# Nanobody design review: an Ltp-like protein from Microlunatus

The target was the putative host cell surface-exposed lipoprotein Ltp-like HTH region domain-containing protein from Microlunatus sp. Gsoil 973.

Target sequence, possibly a single domain: MGGMSKKGLIDQLSSPYGEGFDRADAKFAVNHITVNWNHQAALSAESYLEMGGMSESALIDQLHSPYGEQFTLKQARYGAHYAYTHH

Starting nanobody, numbered sequentially along the chain: EVQLVESGGGLVQPGGSLRLSCAASDYFFSIRAVGWYRQAPGKGREFVAAIMSTGELTYADSVKGRFTISRDNSKNTVYLQMNSLRAEDTAVYYCAALVMSINPHYYWGQGTQVTVSS

Computed backbone of the complex, before any changes:
Amino acid sequence: MGGMSKKGLIDQLSSPYGEGFDRADAKFAVNHITVNWNHQAALSAESYLEMGGMSESALIDQLHSPYGEQFTLKQARYGAHYAYTHH
Amino acid sequence: EVQLVESGGGLVQPGGSLRLSCAASDYFFSIRAVGWYRQAPGKGREFVAAIMSTGELTYADSVKGRFTISRDNSKNTVYLQMNSLRAEDTAVYYCAALVMSINPHYYWGQGTQVTVSS
């Protein structure tokens, strides 16, 4: 998986522009897999850092926002910090 | 697949202005950022500006106060307004889109030439 949040993965699986699964089924499946969501946030942050020009605070906002990646704030802070300190 | 087409480049005198456009073939829900980059002959590609899906803007220090990035979602187009142009701004300008999905990918346009010369 390339750095998707739990909510983002449910959206992708249930979107007509994605896999098109019934949303209840997608939610059930995603809630019953083992994923390190902090690691997913770090992967997502690394993808954004490749673009350039982002501060850590801007990156946290992008990872957390409903218009961005929809990680929890804790996950977004973890991922952004990890990517900056290990980038 | 996202196809990006840049336009608006050209020859301009120092102190002049140009507006670049980056039109996307379709606006996909997965586009998270659109950025502008430039590459002068014999140099590496460098970041110029970006607009994020949150609406947040970022600029390279070398262009702050002179360049403005904006977006018109009704036209699937991102703009770069370049004012107070200098010889060192001469480059091929590329737009790029970050698509976030299970397999994240950057899509690049073909580039548009900007030449600042007397």

All structures and binding changes described here were computed, and none was measured.

## Step 1: methionine 100 to arginine

Our model estimated that swapping methionine 100 to arginine, in CDR3, boosted binding. Methionine had rested against the target's Ser44, Ser47, Tyr48 and Glu69. Arginine formed a salt bridge with Glu69, reached target Met4, and hydrogen-bonded to both serines and the backbone of target Gly2. A long, positive hydrogen-bond donor apparently suited this polar, acidic site better than a nonpolar chain. This design became the template.

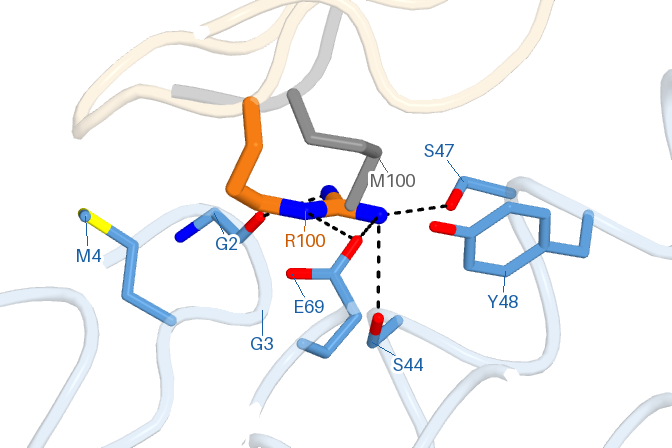
Methionine 100 (gray) to arginine (orange), with target residues in blue, including Gly2, Ser44, Ser47 and Glu69. Only one of the repeated predictions is pictured each time, with dashes for its possible hydrogen bonds; the text counts only contacts that most of the models share.

## Step 2: arginine 32 to lysine

Per the model, this CDR1 swap probably left recognition of the target intact. Lysine lay against the target's Tyr48 and Glu69, as arginine had, but traded the Glu69 salt bridge for a hydrogen bond to the backbone of target Gly68. One long, basic side chain seemed able to stand in for the other. The template kept Arg32.

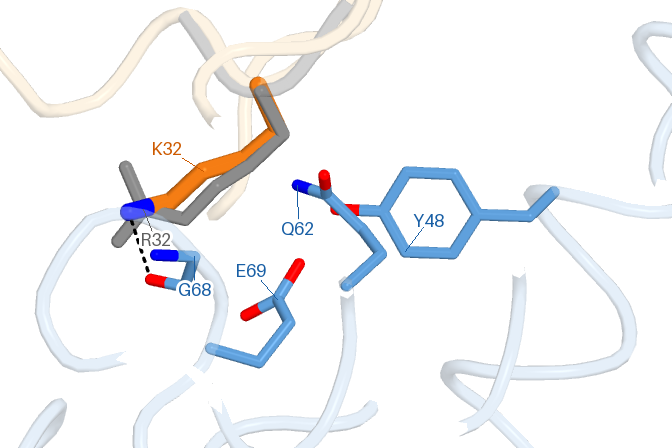
Arginine 32 to lysine, beside target Tyr48, Gln62, Gly68 and Glu69.

## Step 3: arginine 100 to glycine

The predicted effect on binding, judged against the template, was a large reduction. Glycine made no lasting contact, giving up arginine's salt bridge to target Glu69 and its hydrogen bonds to target Gly2, Ser44 and Ser47. The binder's Tyr27 also left target Tyr17. Removing the side chain probably deprived CDR3 of an anchor, and Arg100 stayed.

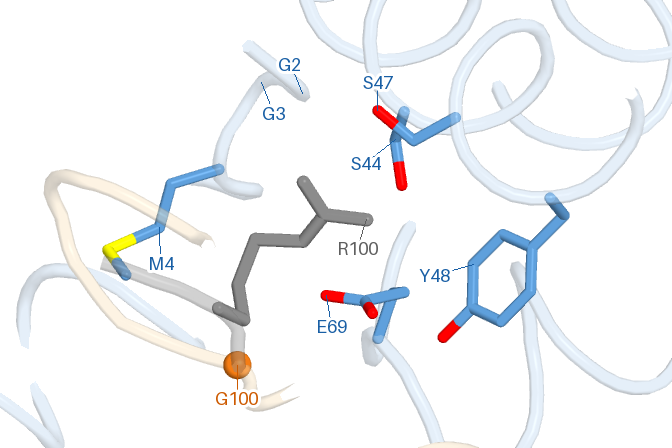
Arginine 100 to glycine, with target Gly2, Met4, Ser44, Ser47 and Glu69.

## Step 4: tyrosine 27 to lysine, glutamate 56 to lysine, leucine 98 to tyrosine, tyrosine 106 to aspartate

This variant's computed affinity was far lower than the template's. In CDR2, Lys56 replaced a like-charge pairing with a salt bridge to target Asp61, and in CDR3, Tyr98 added contact with target Met51. However, Lys27 in CDR1 lost target Tyr17, and Asp106 in CDR3 lost tyrosine's hydrogen bonds to the target backbone at Ser47 and Met51. The binder's Arg100 also shed some serine contacts. The losses presumably outweighed the gains, though no single swap could be blamed. None was kept.

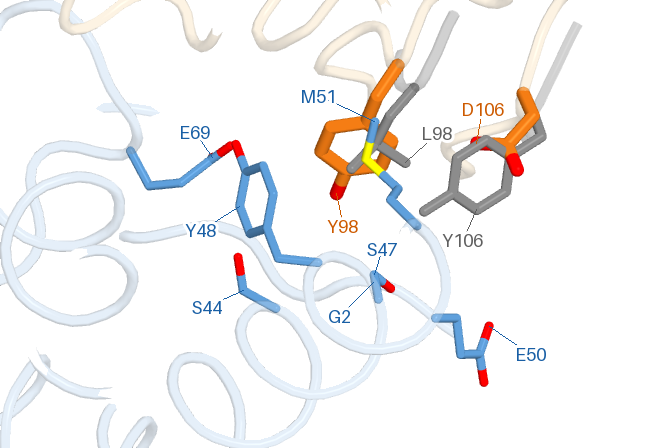
Leucine 98 to tyrosine and tyrosine 106 to aspartate, near target Ser47, Tyr48, Glu50 and Met51.

## Step 5: arginine 32 to proline

Our model estimated that proline here sharply diminished binding. Arginine had touched target Tyr48 and paired with target Glu69, but the variant could not be placed reliably, leaving no new contacts to compare. Proline lacks arginine's reach and charge, and its constrained backbone may have distorted CDR1. The template was unchanged.

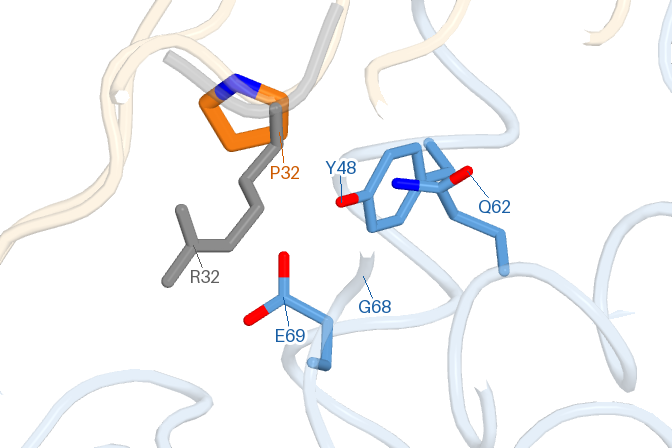
Arginine 32 to proline, with target Tyr48, Gln62, Gly68 and Glu69.

## Step 6: serine 53 to glutamate

Per the model, this CDR2 swap probably impaired recognition severely. Serine had hydrogen-bonded to the target's Gln62 and the backbone of its Tyr67. No dependable binding geometry emerged for glutamate. A longer side chain that normally cannot donate hydrogen bonds may have fitted poorly, especially near the target's acidic Glu69. Ser53 was retained.

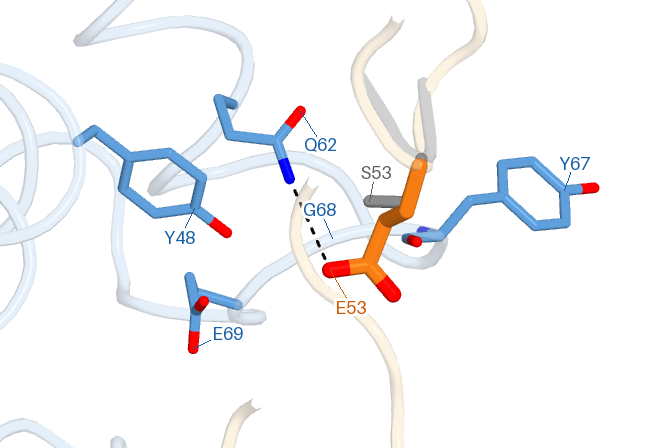
Serine 53 to glutamate, near target Gln62, Tyr67 and Glu69.

## Step 7: serine 53 to leucine, threonine 58 to lysine, leucine 98 to alanine, tyrosine 106 to valine

The modelled effect of these swaps was a large reduction in binding. In the template's CDR2, Ser53 had bonded to target Gln62 and Tyr67, and Thr58 had touched target Gly53 and Met54. In CDR3, Leu98 and Tyr106 had engaged the target helix bearing Ser47, Tyr48 and Met51. The variant's placement was too uncertain to reveal a cause, although leucine and valine side chains cannot supply the hydrogen bonds of Ser53 and Tyr106. The set was dropped.

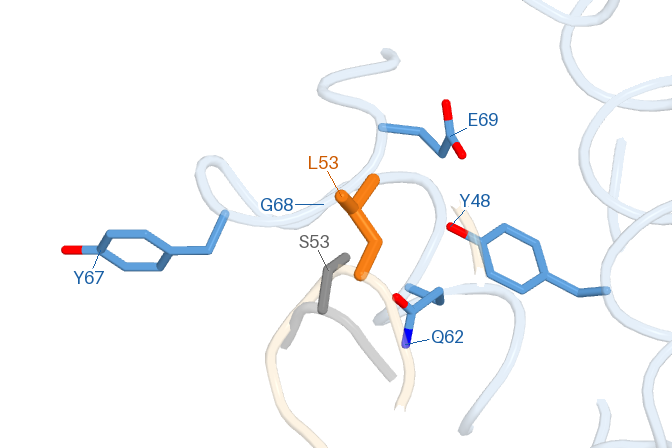
Serine 53 to leucine, with target Gln62, Tyr67 and Gly68.

## Step 8: proline 104 to leucine

With leucine at this CDR3 position, predicted affinity was higher than the template's. Proline had touched only target Gly2, whereas leucine also reached Ser47 and Tyr48 on the target helix. The binder's Arg100 gained a hydrogen bond to the backbone of target Gly3, while losses included Thr54's bond to target Gln62. The larger hydrophobic side chain probably helped by covering more of the helix. Leu104 joined Arg100 in the template.

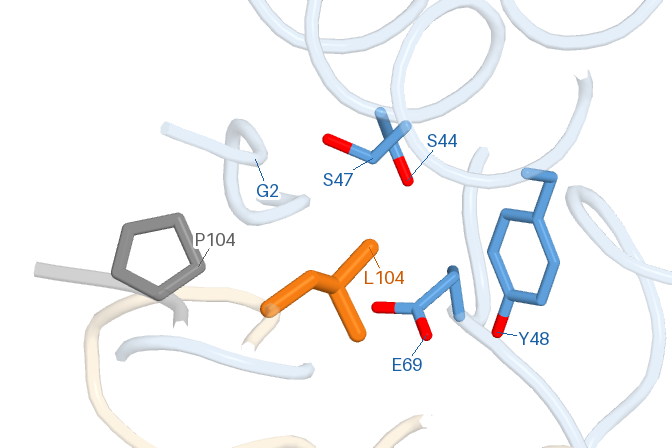
Proline 104 to leucine, beside target Gly2, Ser47 and Tyr48.

## Step 9: alanine 33 to methionine

Our model estimated that this CDR1 swap diminished binding. Methionine touched target Met51, just as alanine had, so the added bulk found no new partner. The binder's Glu56 also came near the like charge of target Asp61. Crowding was a possible cause, but the contacts did not clearly explain the result. Ala33 stayed.

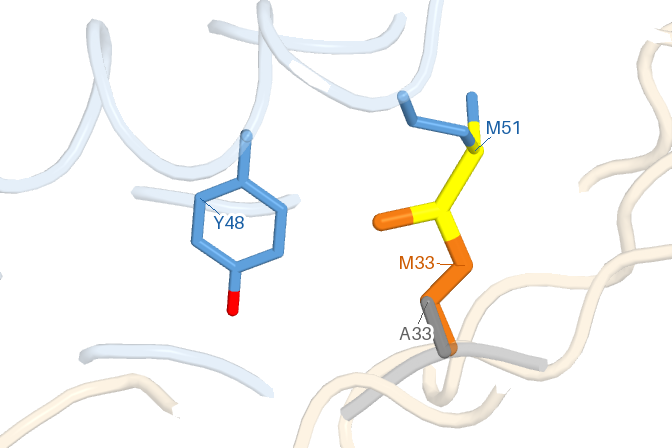
Alanine 33 to methionine, with target Tyr48 and Met51.

## Step 10: serine 53 to arginine

Per the model, arginine here probably impaired recognition. It preserved the hydrogen bond to the backbone of target Tyr67 but lost serine's bond to target Gln62. The neighbouring binder residue Thr54 picked up a bond to Gln62, while Ile102 in CDR3 left target Gln12. The interface appeared to accommodate a long, flexible donor only at a cost, and the swap was not kept.

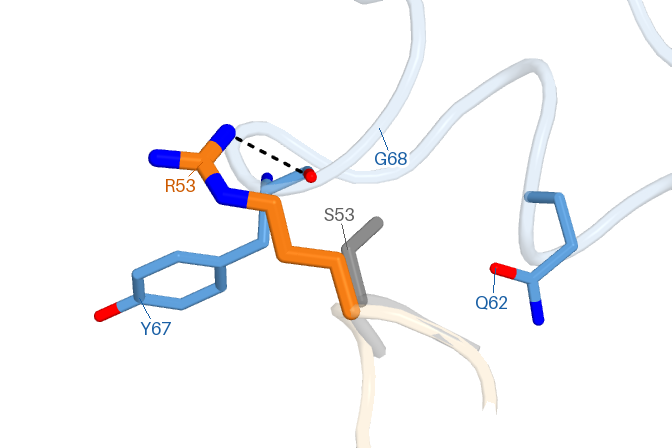
Serine 53 to arginine, beside target Gln62, Tyr67 and Gly68.

## Step 11: arginine 100 to isoleucine

Judged against the template, the computed effect was a steep fall in binding. Isoleucine still touched target Met4 but lost the salt bridge to target Glu69 and the hydrogen bonds to the target backbone at Gly2 and Gly3. The binder's Met52 also parted from target Tyr48 and Gln62. Alongside methionine and glycine, this suggested that the site favored arginine's charge and hydrogen bonding over packing alone. Arg100 remained.

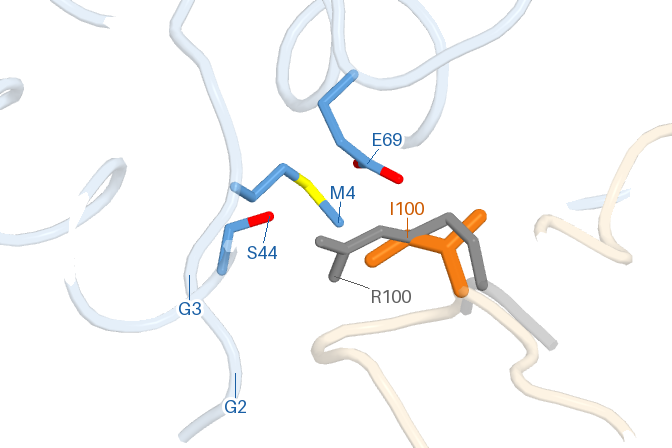
Arginine 100 to isoleucine, with target Gly2, Gly3, Met4 and Glu69.

## Step 12: threonine 54 to asparagine, leucine 98 to lysine, leucine 104 to threonine, tyrosine 106 to glutamine

The expected affinity of this variant was far below the template's. Asn54 in CDR2 added a hydrogen bond from its backbone to target Gln62, and Lys98 added one to target Ser47. Yet Thr104 and Gln106 only grazed surfaces that leucine and tyrosine had covered, and the binder's Arg32 lost its salt bridge to target Glu69. New polar bonds apparently could not offset these losses, though the swaps' separate shares were unresolved. All were discarded.

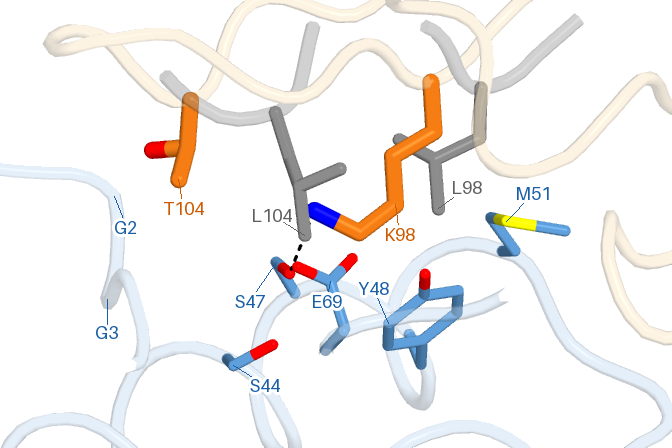
Leucine 98 to lysine and leucine 104 to threonine, near target Gly2, Ser47, Tyr48 and Met51.

## Step 13: threonine 58 to asparagine

Our model estimated that this CDR2 swap left binding essentially unchanged. Asparagine kept threonine's contact with target Gly53 and added Met54 in the same loop, while the binder's Ile102 lost target Gln12. Either small polar residue seemed acceptable here, and the template kept Thr58.

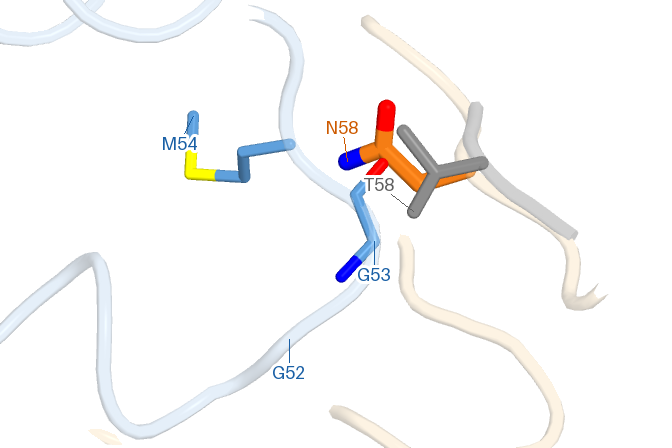
Threonine 58 to asparagine, beside target Gly52, Gly53 and Met54.

## Step 14: arginine 32 to tryptophan, glutamate 56 to valine, threonine 58 to tyrosine, isoleucine 102 to phenylalanine

Per the model, these swaps across all three CDRs probably impaired recognition greatly. The binder's Glu56, Thr58 and Ile102 had touched target Ala58, Gly53 and Gln12, respectively, and Arg32 had bonded to target Gly68 and Glu69. The variant gave no trustworthy complex. Replacing a flexible cation with bulky, neutral tryptophan was one plausible cause, but it was not isolated. The template stood.

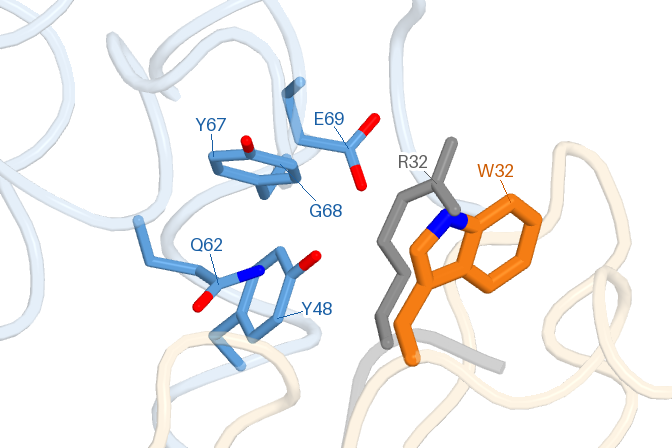
Arginine 32 to tryptophan, overlaid on the template's pose, with target Tyr48, Gly68 and Glu69.

## Step 15: alanine 50 to tryptophan, leucine 98 to isoleucine, asparagine 103 to isoleucine, tyrosine 106 to arginine

The predicted effect was a large reduction in binding. Trp50 in CDR2 touched only target Met51, as alanine had. In CDR3, Ile98 lost target Tyr48, position 103 remained peripheral, and Arg106 merely brushed the helix, without tyrosine's hydrogen bonds to the target backbone at Ser47 and Met51. Every set that replaced Tyr106 had fared much worse, which suggested that it mattered, although other swaps always came with it. Nothing was carried forward.

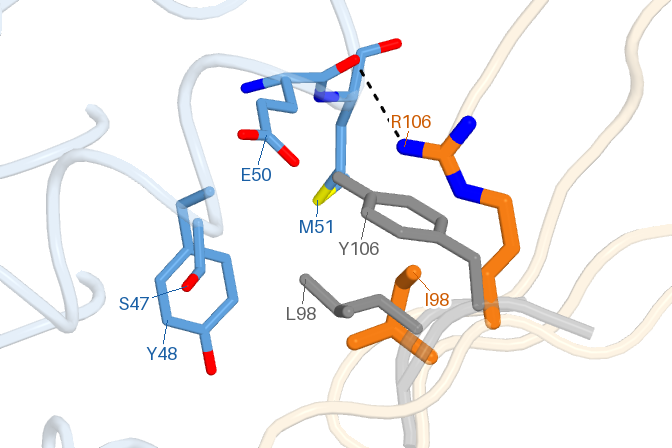
Tyrosine 106 to arginine and leucine 98 to isoleucine, with target Ser47, Tyr48, Glu50 and Met51.

## Step 16: serine 53 to tyrosine

With tyrosine here, modelled affinity was far lower than the template's. The ring leaned on target Tyr67, but serine's hydrogen bonds to that residue's backbone and to target Gln62 were gone. So was the bond from the binder's Arg32 to target Gly68. As with glutamate and arginine, a larger residue seemed unable to reproduce the close fit of serine's hydroxyl. Ser53 stayed.

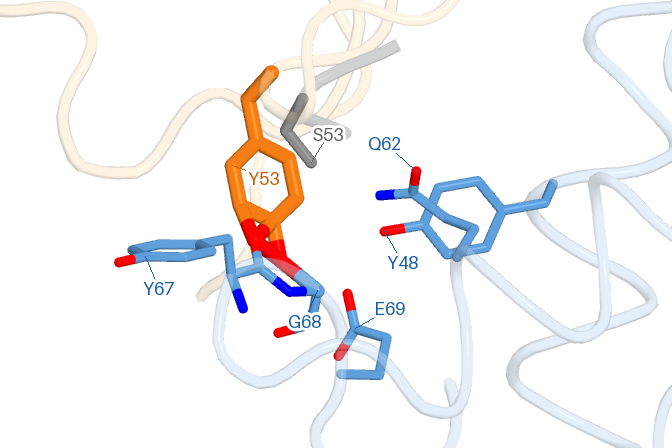
Serine 53 to tyrosine, near target Gln62, Tyr67 and Gly68.

## Step 17: arginine 32 to serine

Our model estimated that serine here greatly diminished binding. It hydrogen-bonded to target Tyr48 and Glu69, but lost arginine's salt bridge to Glu69 and its bond to the backbone of target Gly68. The binder's Phe47, Met52 and Ile102 also lost contacts. Since lysine had been tolerated without a salt bridge, length and positive charge probably mattered more than that particular bond. Arg32 was retained.

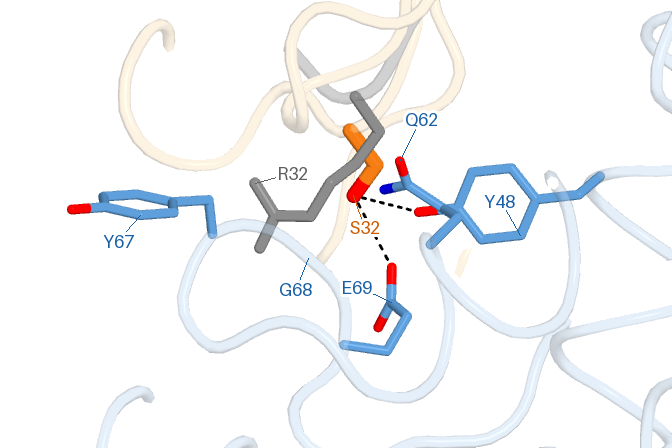
Arginine 32 to serine, with target Tyr48, Gly68 and Glu69.

## Step 18: methionine 52 to leucine, serine 101 to glycine, isoleucine 102 to phenylalanine, asparagine 103 to threonine

Per the model, these swaps together probably enhanced recognition. In CDR3, Ile102 had touched only target Gln12. Phenylalanine settled among the target's Met4, Leu9, Gln12, Leu13 and Glu19, and its backbone hydrogen-bonded to that of target Gly2. The binder's Gly101 and Thr103 stayed at the fringe, while Leu52 in CDR2 kept target Met51, Met54 and Gln62 but lost Tyr48.

Filling a partly hydrophobic pocket with an aromatic ring was the likeliest explanation. However, Phe102 was never tested alone and had also been in the set rejected at step 14. All four swaps entered the template.

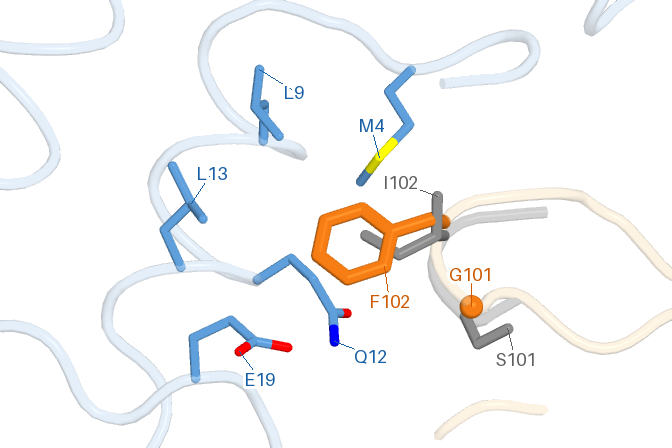
Isoleucine 102 to phenylalanine and serine 101 to glycine, with target Met4, Leu9, Gln12, Leu13 and Glu19.

## Step 19: alanine 33 to methionine

Judged against the updated template, the computed effect was again a reduction in binding. Alanine now only skimmed target Met51, whereas methionine pressed against the target's Tyr48, Met51 and Met54. Although the binder's Leu98 gained contact with Met51, Ala50 and Leu52 lost theirs, and Tyr106 traded its hydrogen bond to the Met51 backbone for one to target Glu50. The larger side chain may have displaced well-seated neighbours. Ala33 was kept.

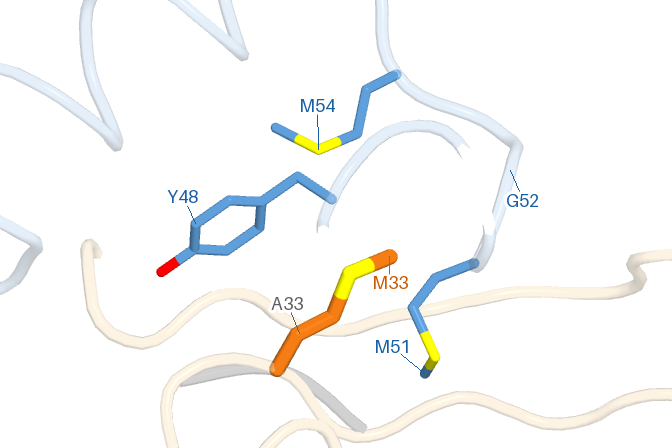
Alanine 33 to methionine, beside target Tyr48, Met51, Gly52 and Met54.

## The resulting design

The best design came from step 18: EVQLVESGGGLVQPGGSLRLSCAASDYFFSIRAVGWYRQAPGKGREFVAAILSTGELTYADSVKGRFTISRDNSKNTVYLQMNSLRAEDTAVYYCAALVRGFTLHYYWGQGTQVTVSS

It carried Leu52, Arg100, Gly101, Phe102, Thr103 and Leu104. Its predicted binding was far better than the starting nanobody's, and its interface was modelled with confidence.

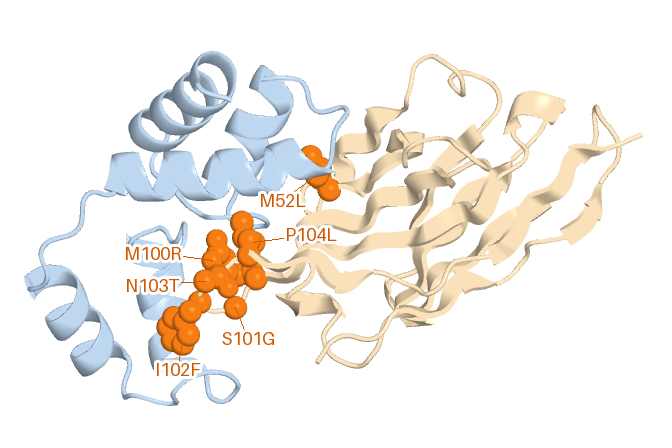
The whole final complex, with the target pale blue, the binder pale orange and side chains that differ from the start as orange spheres.

## What the predictions favored

The predictions favored long, positive binder side chains around target Glu69: arginine at 100, which also bonded to the target backbone at Gly2 and Gly3, and arginine or lysine at 32. At binder position 53 they preferred a small serine, hydrogen-bonded to target Gln62 and the Tyr67 backbone.

Along the target helix from Ser44 to Met51, they favored hydrophobic cover from the binder's Leu104. Combined swaps gave less direct support to Leu98 and Tyr106 on that helix, and to Phe102 in the pocket by target Leu9 and Leu13. Binder position 58 accepted threonine or asparagine. The framework's Tyr37 and Phe47 also met the target but were never varied.

The changes to avoid, by these predictions, were short or uncharged residues at binder positions 32 and 100, larger ones at 53, methionine at 33, and combinations that removed Tyr106. Added contacts tended not to help when they came at the expense of these anchors.